# Shaping a nanobody against a Fusobacterium cyclo-ligase

The starting design was a 126-residue nanobody that lay against 5-formyltetrahydrofolate cyclo-ligase from Fusobacterium, using all three complementarity-determining regions (CDRs) and part of its framework. Every structure and outcome described here came from computation, not from an assay.

Target sequence: MDKNELRSMMKKMRDCLEENIWLEESMELCNKILGLEEYKKARKILSFMNFGSEIKIEILNKEILKAGKELYLPRIEKNGELSVIRYGENFSIGKFGIKEPIGKKYFGELDMIITPGLVFDRFGNRIGYGKGYYDRLFLNYPDTFKLAPIFNFQLLENIQVEEHDIALDMIITKNEILRIKKY

Starting nanobody: EVQLVESGGGLVQPGGSLRLSCAASGFIFSLDPMYWVRQAPGKGLEWVATIEWDGIEKYYVDSVKGRFTISRDNAKKSLYLQMNSLRAEDTAVYYCARAMDVPGGSIDSPDEFEYRGQGTLVTVSS

Folding the sequences together gives this model.
């Protein structure tokens, strides 16, 4: 099955979730992250803003702020690059009425990256939304701890990926915390 | 399958009103922000309004502020656009739309509204 077929299948499966299941599993996944030693030690965390039926990562983002940690969010720039913006509790409204984080581009270190995507495998590979945003971002953060909280159906045994793509360090599902061995 | 079906367009005189409706199915409507976009004859696609998933935050292009009101009913999986004080420049095919999934929820172009309905024609003429 090629990448576009996998993306379409996973979007359909995600769109068919019952809303109560979506919320319950999102809470469970966020709670698992809160319990990680890697999270407890992390100070500077890049997360994301969930869209539609993505994991409701907002639950975790609020806890990051409550704990006094630094929350960063992605912003897509005009040139198509993904920049890292420190969240200051406000959003600007872009030209299509879409929330964007306010601030200057951040070029410093990150302790953890919480990664979205559509399809993942047990080797830490992923298929995103087709624009390569996180693959390019990871080139700037090769050693930063990278994790993805996902629904069980998004985890396959293996997927075909580019040889040079940077794999995640951890995948979290309702059923398991999968630590990816690199090396 | 995602489906969006617009209705409520028609011919109206300047200063008149119309209410557009959109029936949605095939996705969790209550989790998605929803959009109205329009295409005037011979023009590109123009964003008109956005409503957040819970119906509280609403945003409009400047040319329609104070005249148009976007709303939603999540129980009925329906999106609405109340258009008052219509002008000739409001003449367009109106589409309800759902955006593509992208990191950070950002959309750079109206062409990135992957899920659009068939549209409903609004004509404002004397």
């Amino acid at each position: 099955m090629d990448k576009n077929e996998l993306r379409s299948m996973m979007k359909k499966m995600r769109d068919c979730l019952e809303e109560n299941i979506w919320l319950e599993e999102s809470m469970e996944l966020c709670n698992k992250i809160l319990g990680l030693e890697e999270y407890k030690k992390a100070r500077k965390i890049l997360s994301f803003m969930n869209f539609g039926s993505e994991i409701k990562i907002e639950i975790l983002n609020k806890e990051i702020l409550k704990a006094g940690k630094e929350l960063y969010l992605p912003r897509i720039e005009k040139n198509g690059e993904l920049s890292v913006i420190r969240y200051g509790e406000n959003f600007s409204i872009g030209k299509f009425g879409i929330k964007e984080p306010i601030g200057k581009k951040y070029f410093g270190e990150l302790d953890m990256i919480i990664t979205p995507g559509l399809v993942f495998d047990r080797f830490g590979n992923r298929i995103g939304y087709g624009k390569g945003y996180y693959d390019r971002l990871f080139l700037n953060y090769p050693d930063t701890f990278k994790l993805a909280p996902i629904f069980n159906f998004q985890l396959l045994e293996n997927i075909q990926v580019e040889e040079h793509d940077i794999a995640l360090d951890m995948i979290i599902t309702k059923n398991e915390i999968l630590r990816i061995k690199k090396y | 399958e995602v489906q969006l079906v617009e209705s409520g367009g028609g011919l109206v005189q300047p200063g008149g009103s119309l209410r557009l409706s959109c029936a949605a199915s095939g996705f969790i409507f209550s989790l998605d922000p929803m959009y109205w976009v329009r295409q005037a004859p011979g023009k590109g696609l123009e964003w008109v309004a956005t409503i957040e998933w819970d119906g509280i935050e609403k945003y409009y292009v400047d040319s329609v502020k104070g005249r148009f009101t976007i709303s939603r009913d999540n129980a009925k999986k329906s999106l609405y656009l109340q258009m008052n004080s219509l002008r000739a420049e409001d003449t367009a095919v109106y589409y309800c739309a759902r955006a593509m999934d992208v990191p950070g929820g950002s959309i750079d172009s109206p062409d990135e509204f992957e899920y659009r309905g068939q549209g409903t024609l609004v004509t404002v003429s004397s």

Residues are numbered sequentially along each chain, without an antibody scheme, and belong to the binder unless assigned to the target.

CDR1 met the target's Asp15, Leu17, Glu19 and Trp22. In CDR2, Glu57 formed a salt bridge with target Lys99, while framework Trp47 rested on target Phe96. CDR3 paired Arg98 with target Asp15 and reached across the target's Phe51, Ile76, Phe96 and Tyr133. Each variant was built on, and compared with, the best design so far, called the current lead.

## Along CDR3

When serine 106 was changed to leucine, the predicted verdict for binding was improvement. Both side chains touched target Ile76, but the larger, nonpolar leucine probably covered that hydrophobic surface better than a hydroxyl could. This variant became the current lead.

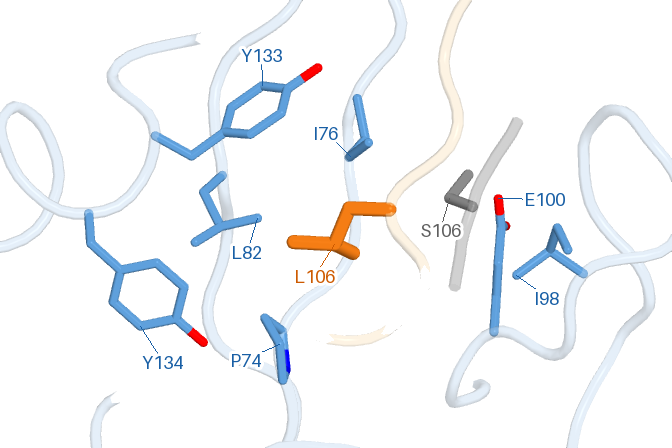
Serine 106 to leucine near target Pro74, Ile76 and Leu82, with the old side chain gray, the new one orange and target residues blue. Each close-up shows one of several predicted models, with close polar atoms joined by dashes; some don't hold up in repeat predictions, and the text doesn't count them.

With arginine 98 to tyrosine and phenylalanine 113 to tyrosine both present, the modelled hold loosened greatly, and the binder could not be placed reliably. Tyrosine could not reproduce the salt bridge from Arg98 to target Asp15, and it added a hydroxyl where Phe113 had met target Phe96. Either might have hurt, and neither was kept.

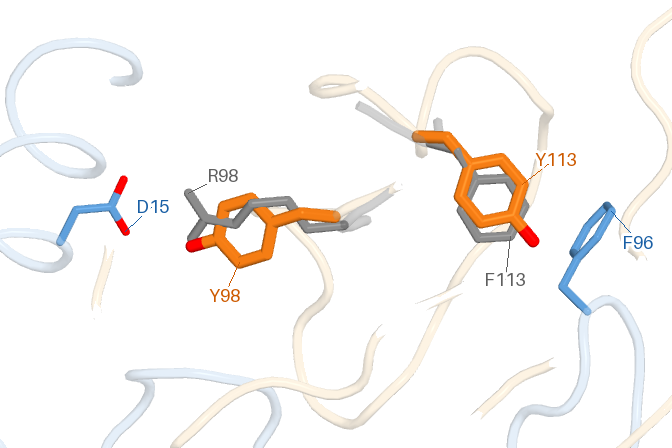
Arginine 98 and phenylalanine 113, each changed to tyrosine, overlaid on the earlier pose beside target Asp15 and Phe96.

After glycine 105 to serine and phenylalanine 113 to isoleucine, the binder was expected to bind more loosely. No dependable arrangement emerged, and the pair was dropped. Serine may have crowded the spot where Gly105 skimmed target Phe51 and Ile98, or isoleucine may have been a poor substitute for the ring against target Phe96.

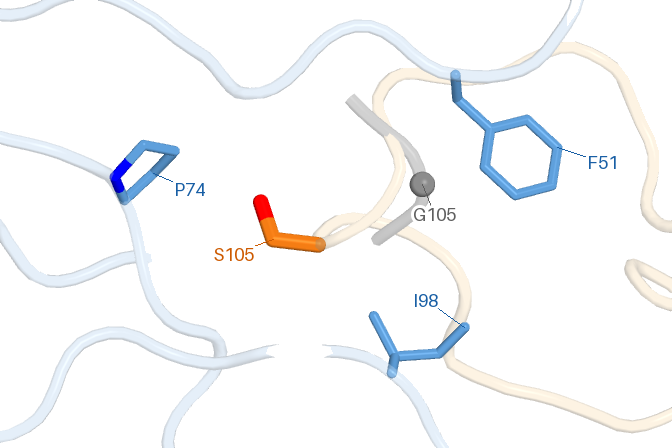
Glycine 105 to serine, overlaid on the earlier pose near target Phe51, Pro74 and Ile98.

When arginine 98 to lysine accompanied phenylalanine 113 to isoleucine, the computed verdict was severe impairment. The binder's placement was uncertain, and the lead stood. Lysine kept the charge but perhaps lacked the reach and geometry to pair with target Asp15. The loss of the Phe113 ring from target Phe96 could also have contributed.

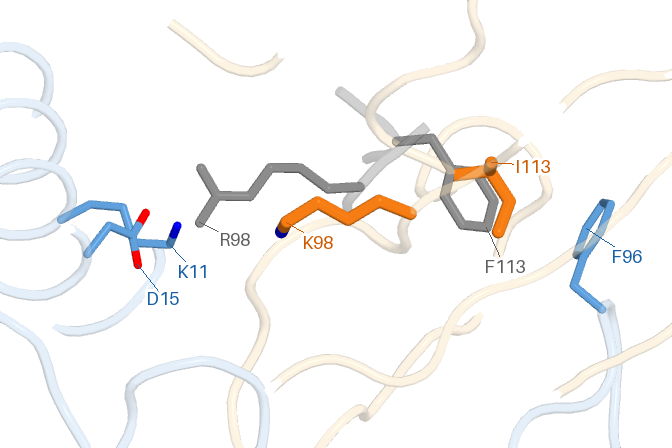
Arginine 98 to lysine and phenylalanine 113 to isoleucine, with target Lys11, Asp15 and Phe96.

## CDR1 near target Leu17

Once isoleucine 28 was changed to threonine, the predicted hold tightened. Isoleucine had simply leaned on target Leu17. Threonine hydrogen-bonded to the backbone of target Asp15 and Leu17, and its own backbone also bonded to that of target Asp15. A small polar side chain apparently suited this stretch of main chain, and Thr28 was carried forward.

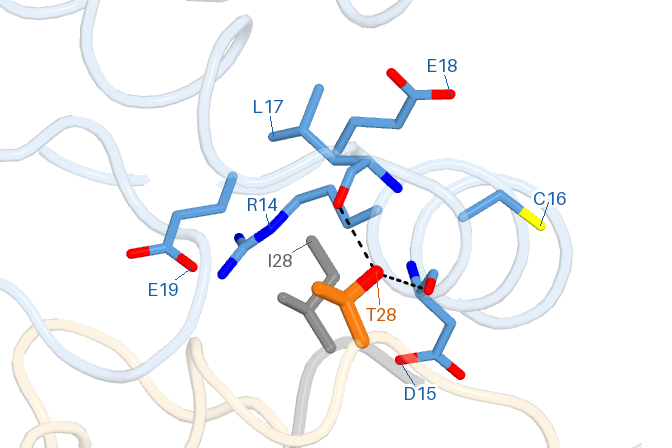
Isoleucine 28 to threonine beside target Arg14 through Glu19.

## The margins of CDR3

After methionine 100 to glycine, the binder was predicted to bind much as before. Methionine had only grazed target Lys11 and Phe51, so there was presumably little to lose. New contacts elsewhere, including Trp53 with target Trp22, brought no net gain, and the lead was unchanged.

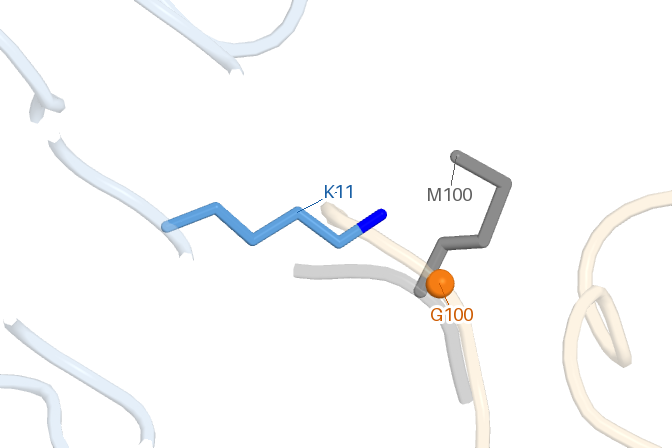
Methionine 100 to glycine near target Lys11.

When serine 109 was changed to glycine, the computed verdict was essentially no change. Both residues merely brushed target Phe96. Ile107 lost its contact with that ring while Trp53 gained one with target Trp22, and the replacement was not adopted.

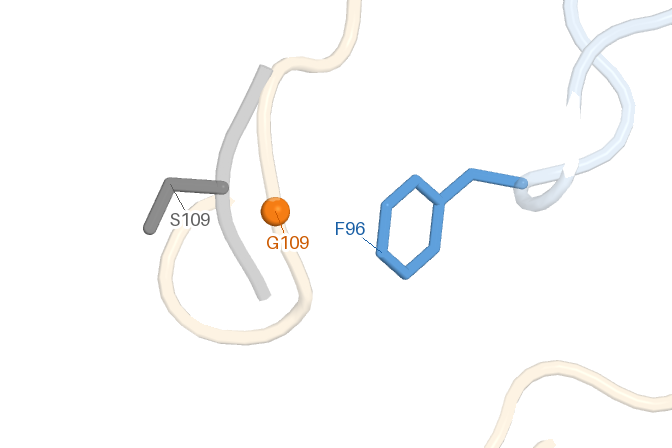
Serine 109 to glycine near target Phe96.

## Around target Asp15 and Phe96

With phenylalanine 27 to arginine and aspartate 108 to asparagine present, the predicted hold loosened sharply, leaving no trustworthy model of the complex. Phe27 had rested on target Asp15, while Asp108 had formed a salt bridge with target Lys131 and a hydrogen bond with target Tyr133. Losing either the ring or the charge could have mattered, and both replacements were discarded.

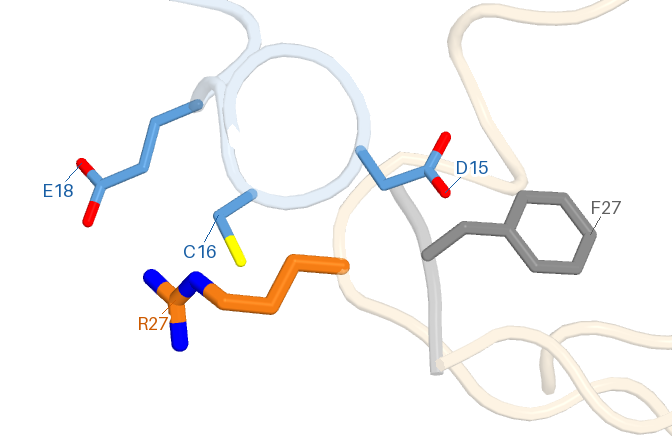
Phenylalanine 27 to arginine, overlaid on the earlier pose beside target Asp15, Cys16 and Glu18.

After serine 109 to glutamate, expected binding stayed about the same, and the lead was retained. Glutamate hardly engaged target Phe96, although Met100 now reached target Arg14 and Asp108 made a backbone hydrogen bond with target Lys95. With serine, glycine and glutamate performing alike, position 109 appeared peripheral.

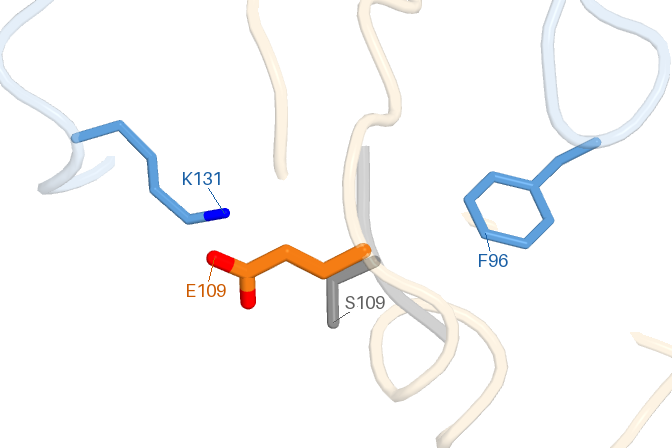
Serine 109 to glutamate near target Phe96 and Lys131.

## CDR1 and CDR2

When glycine 26 was changed to methionine, the modelled verdict was severe impairment. The variant could not be positioned with confidence and was set aside. Glycine's faint contact with target Asp15 did not explain this; the loop may have needed a backbone conformation that glycine adopts more easily.

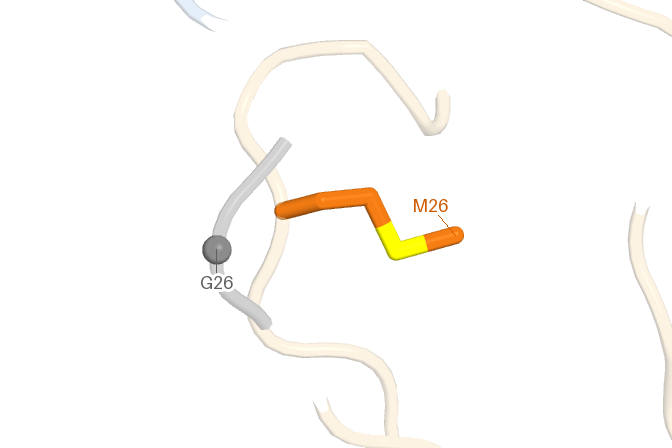
Glycine 26 to methionine, overlaid on the earlier pose, with no target residue close enough to draw.

With threonine 28 to histidine and glutamate 52 to aspartate in place, the predicted hold loosened greatly. His28 still hydrogen-bonded to the target backbone and lay against target Cys16, Leu17 and Glu18, while position 52 remained marginal to target Lys99. These contacts offered no clear cause, and the pair was rejected.

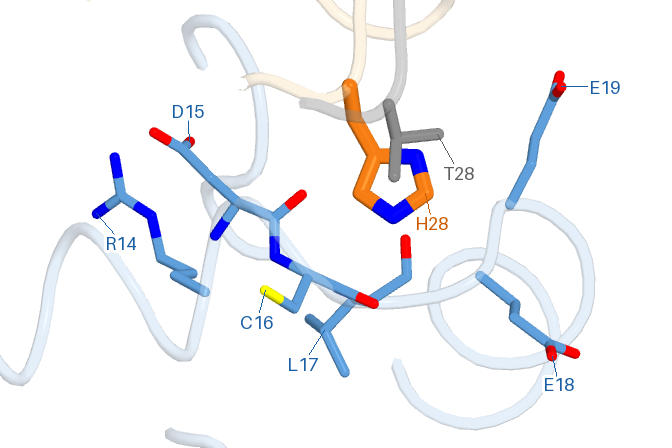
Threonine 28 to histidine beside target Arg14 through Glu19.

After aspartate 32 to phenylalanine and tryptophan 53 to tyrosine, the binder was expected to bind more tightly. Asp32 had scarcely reached target Gly52 and Ser53, whereas Phe32 covered both and met target Asp15, which Phe27 no longer touched. Tyr53, like the tryptophan, made only glancing contacts. Better packing at position 32 was a plausible cause, but was not tested alone. Both replacements entered the lead.

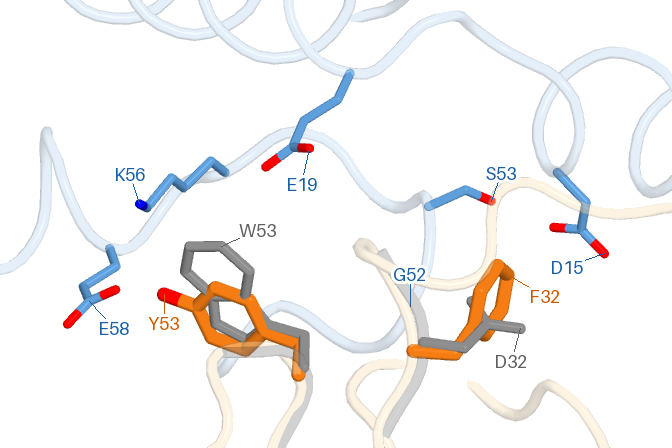
Aspartate 32 to phenylalanine and tryptophan 53 to tyrosine, with target Asp15, Gly52, Ser53 and Lys56.

When leucine 31 was changed to lysine, the predicted verdict was a large impairment, with no reliable placement of the binder. Leucine had nestled against target Glu19, Trp22 and Ser53. Partly burying a charge there probably cost more than the nearby glutamate could repay, and Leu31 stayed.

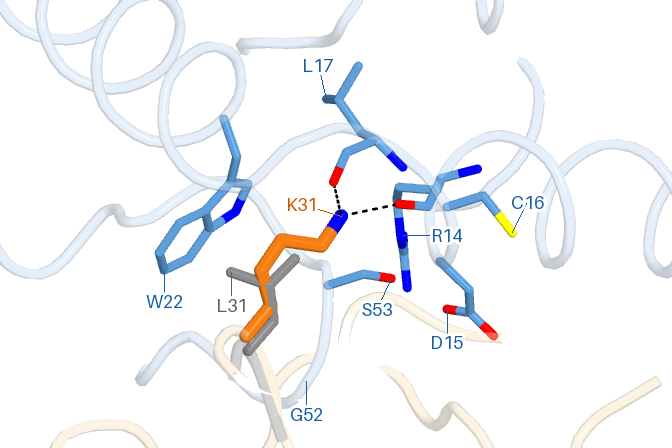
Leucine 31 to lysine near target Leu17, Trp22 and Ser53.

Once threonine 28 was changed to methionine, the computed hold loosened greatly. Methionine spread over target Leu17, Glu19, Trp22 and Ser53, but the hydrogen bonds to the target backbone disappeared. Leu31 also lost target Ser53, and Phe32 lost target Asp15, suggesting that the longer side chain displaced its neighbors. The lead kept Thr28.

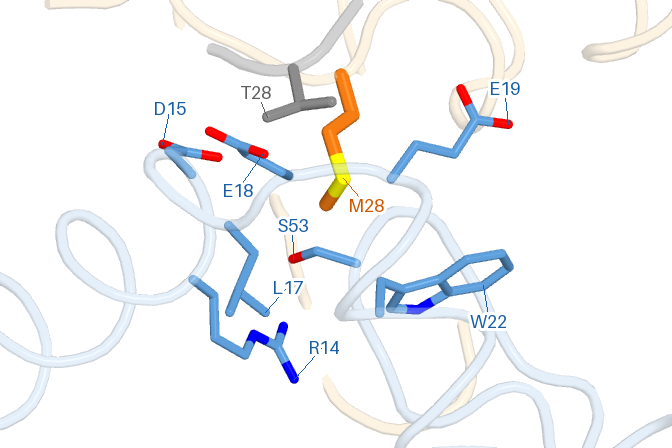
Threonine 28 to methionine among target Leu17, Glu19, Trp22 and Ser53.

## CDR3 near target Ile76 and Phe96

After aspartate 108 to leucine, the binder was predicted to bind about as before, and the replacement was not kept. In the current lead, Asp108 made only slight contacts. Leucine settled against target Ile76 and Asp101 gained a salt bridge with target Lys11, but Phe113 left target Phe96 and Arg98 approached the like charge of target Lys11. These shifts may have cancelled out.

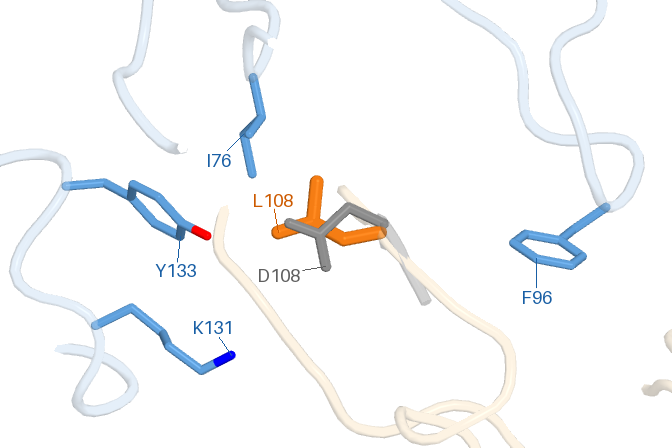
Aspartate 108 to leucine near target Ile76, Phe96, Lys131 and Tyr133.

When methionine 100 to glycine was combined with proline 110 to leucine, the computed verdict was improvement. Gly100 made no consistent target contact, and Leu110 lay on target Phe96 as proline had. Because Gly100 alone had been neutral in an earlier lead, leucine was the likelier contributor, perhaps by fitting the ring better or freeing the backbone. Both were carried forward.

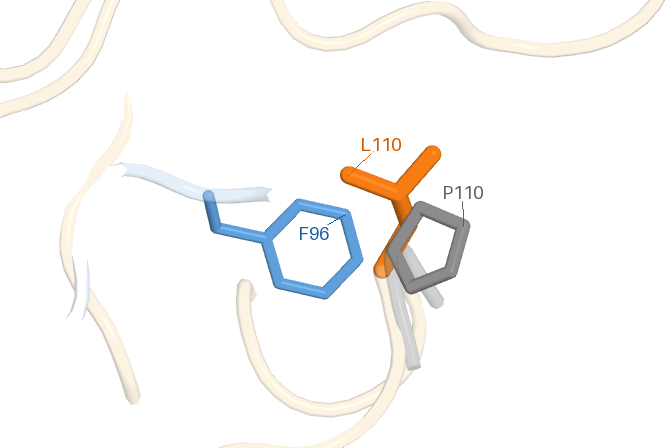
Proline 110 to leucine beside target Phe96.

## Facing target Glu19 and Glu54

With serine 30 to arginine and glycine 104 to arginine present, the predicted hold loosened sharply. Arg30 exchanged a hydrogen bond to target Glu19 for a salt bridge. Arg104 pressed on target Met49 and Phe51 but lacked glycine's backbone hydrogen bond to target Glu54. Tyr35, Tyr53 and Pro103 also lost contacts, suggesting that the added bulk disturbed the wider fit. Neither arginine was retained.

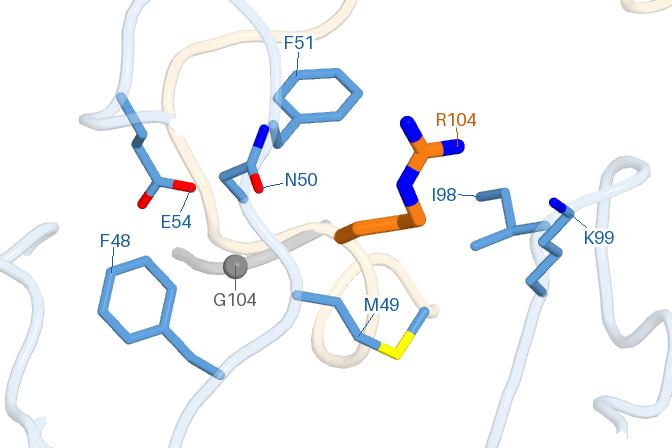
Glycine 104 to arginine near target Met49, Phe51 and Glu54.

## The interface as a whole

The best design carried Thr28, Phe32, Tyr53, Gly100, Leu106 and Leu110. Its predicted binding ranked far above that of the starting design, although the interface was modelled with only moderate confidence.

Final nanobody: EVQLVESGGGLVQPGGSLRLSCAASGFTFSLFPMYWVRQAPGKGLEWVATIEYDGIEKYYVDSVKGRFTISRDNAKKSLYLQMNSLRAEDTAVYYCARAGDVPGGLIDSLDEFEYRGQGTLVTVSS

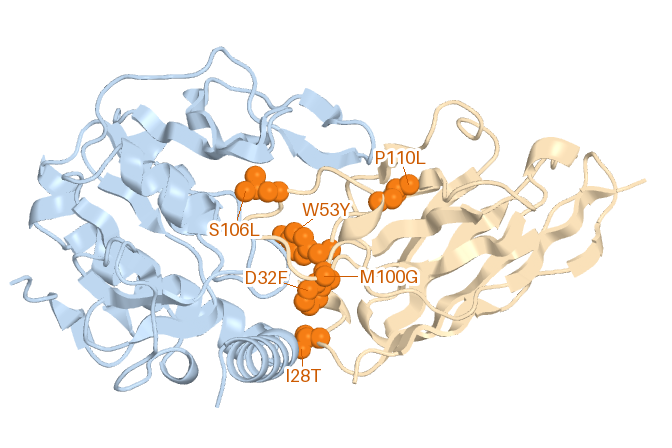
The final complex, with the target pale blue, the binder pale orange and side chains that differ from the start as orange spheres.

In CDR1, the predictions favored a small hydrogen-bonding threonine at 28 against the backbone of target Asp15 to Leu17, and nonpolar leucine at 31 against target Trp22. They also favored Phe32 over target Gly52 together with Tyr53, which hydrogen-bonded to target Lys56 in the final model.

In CDR3, they favored hydrophobic side chains: Leu106 against target Pro74, Ile76 and Leu82, and Ile107, Leu110 and Phe113 joining framework Trp47 around target Phe96. Salt bridges complemented this packing, including Arg98 with target Asp15 and, from CDR2, Glu57 with target Lys99. Positions 100, 108 and 109 tolerated the single replacements tried.

The predictions disfavored methionine at 26 or 28 and lysine at 31. Less certainly, because the evidence came from paired replacements, they favored keeping Phe27, Ser30, Glu52, Arg98 and Phe113, and avoiding added bulk at Gly104 and Gly105.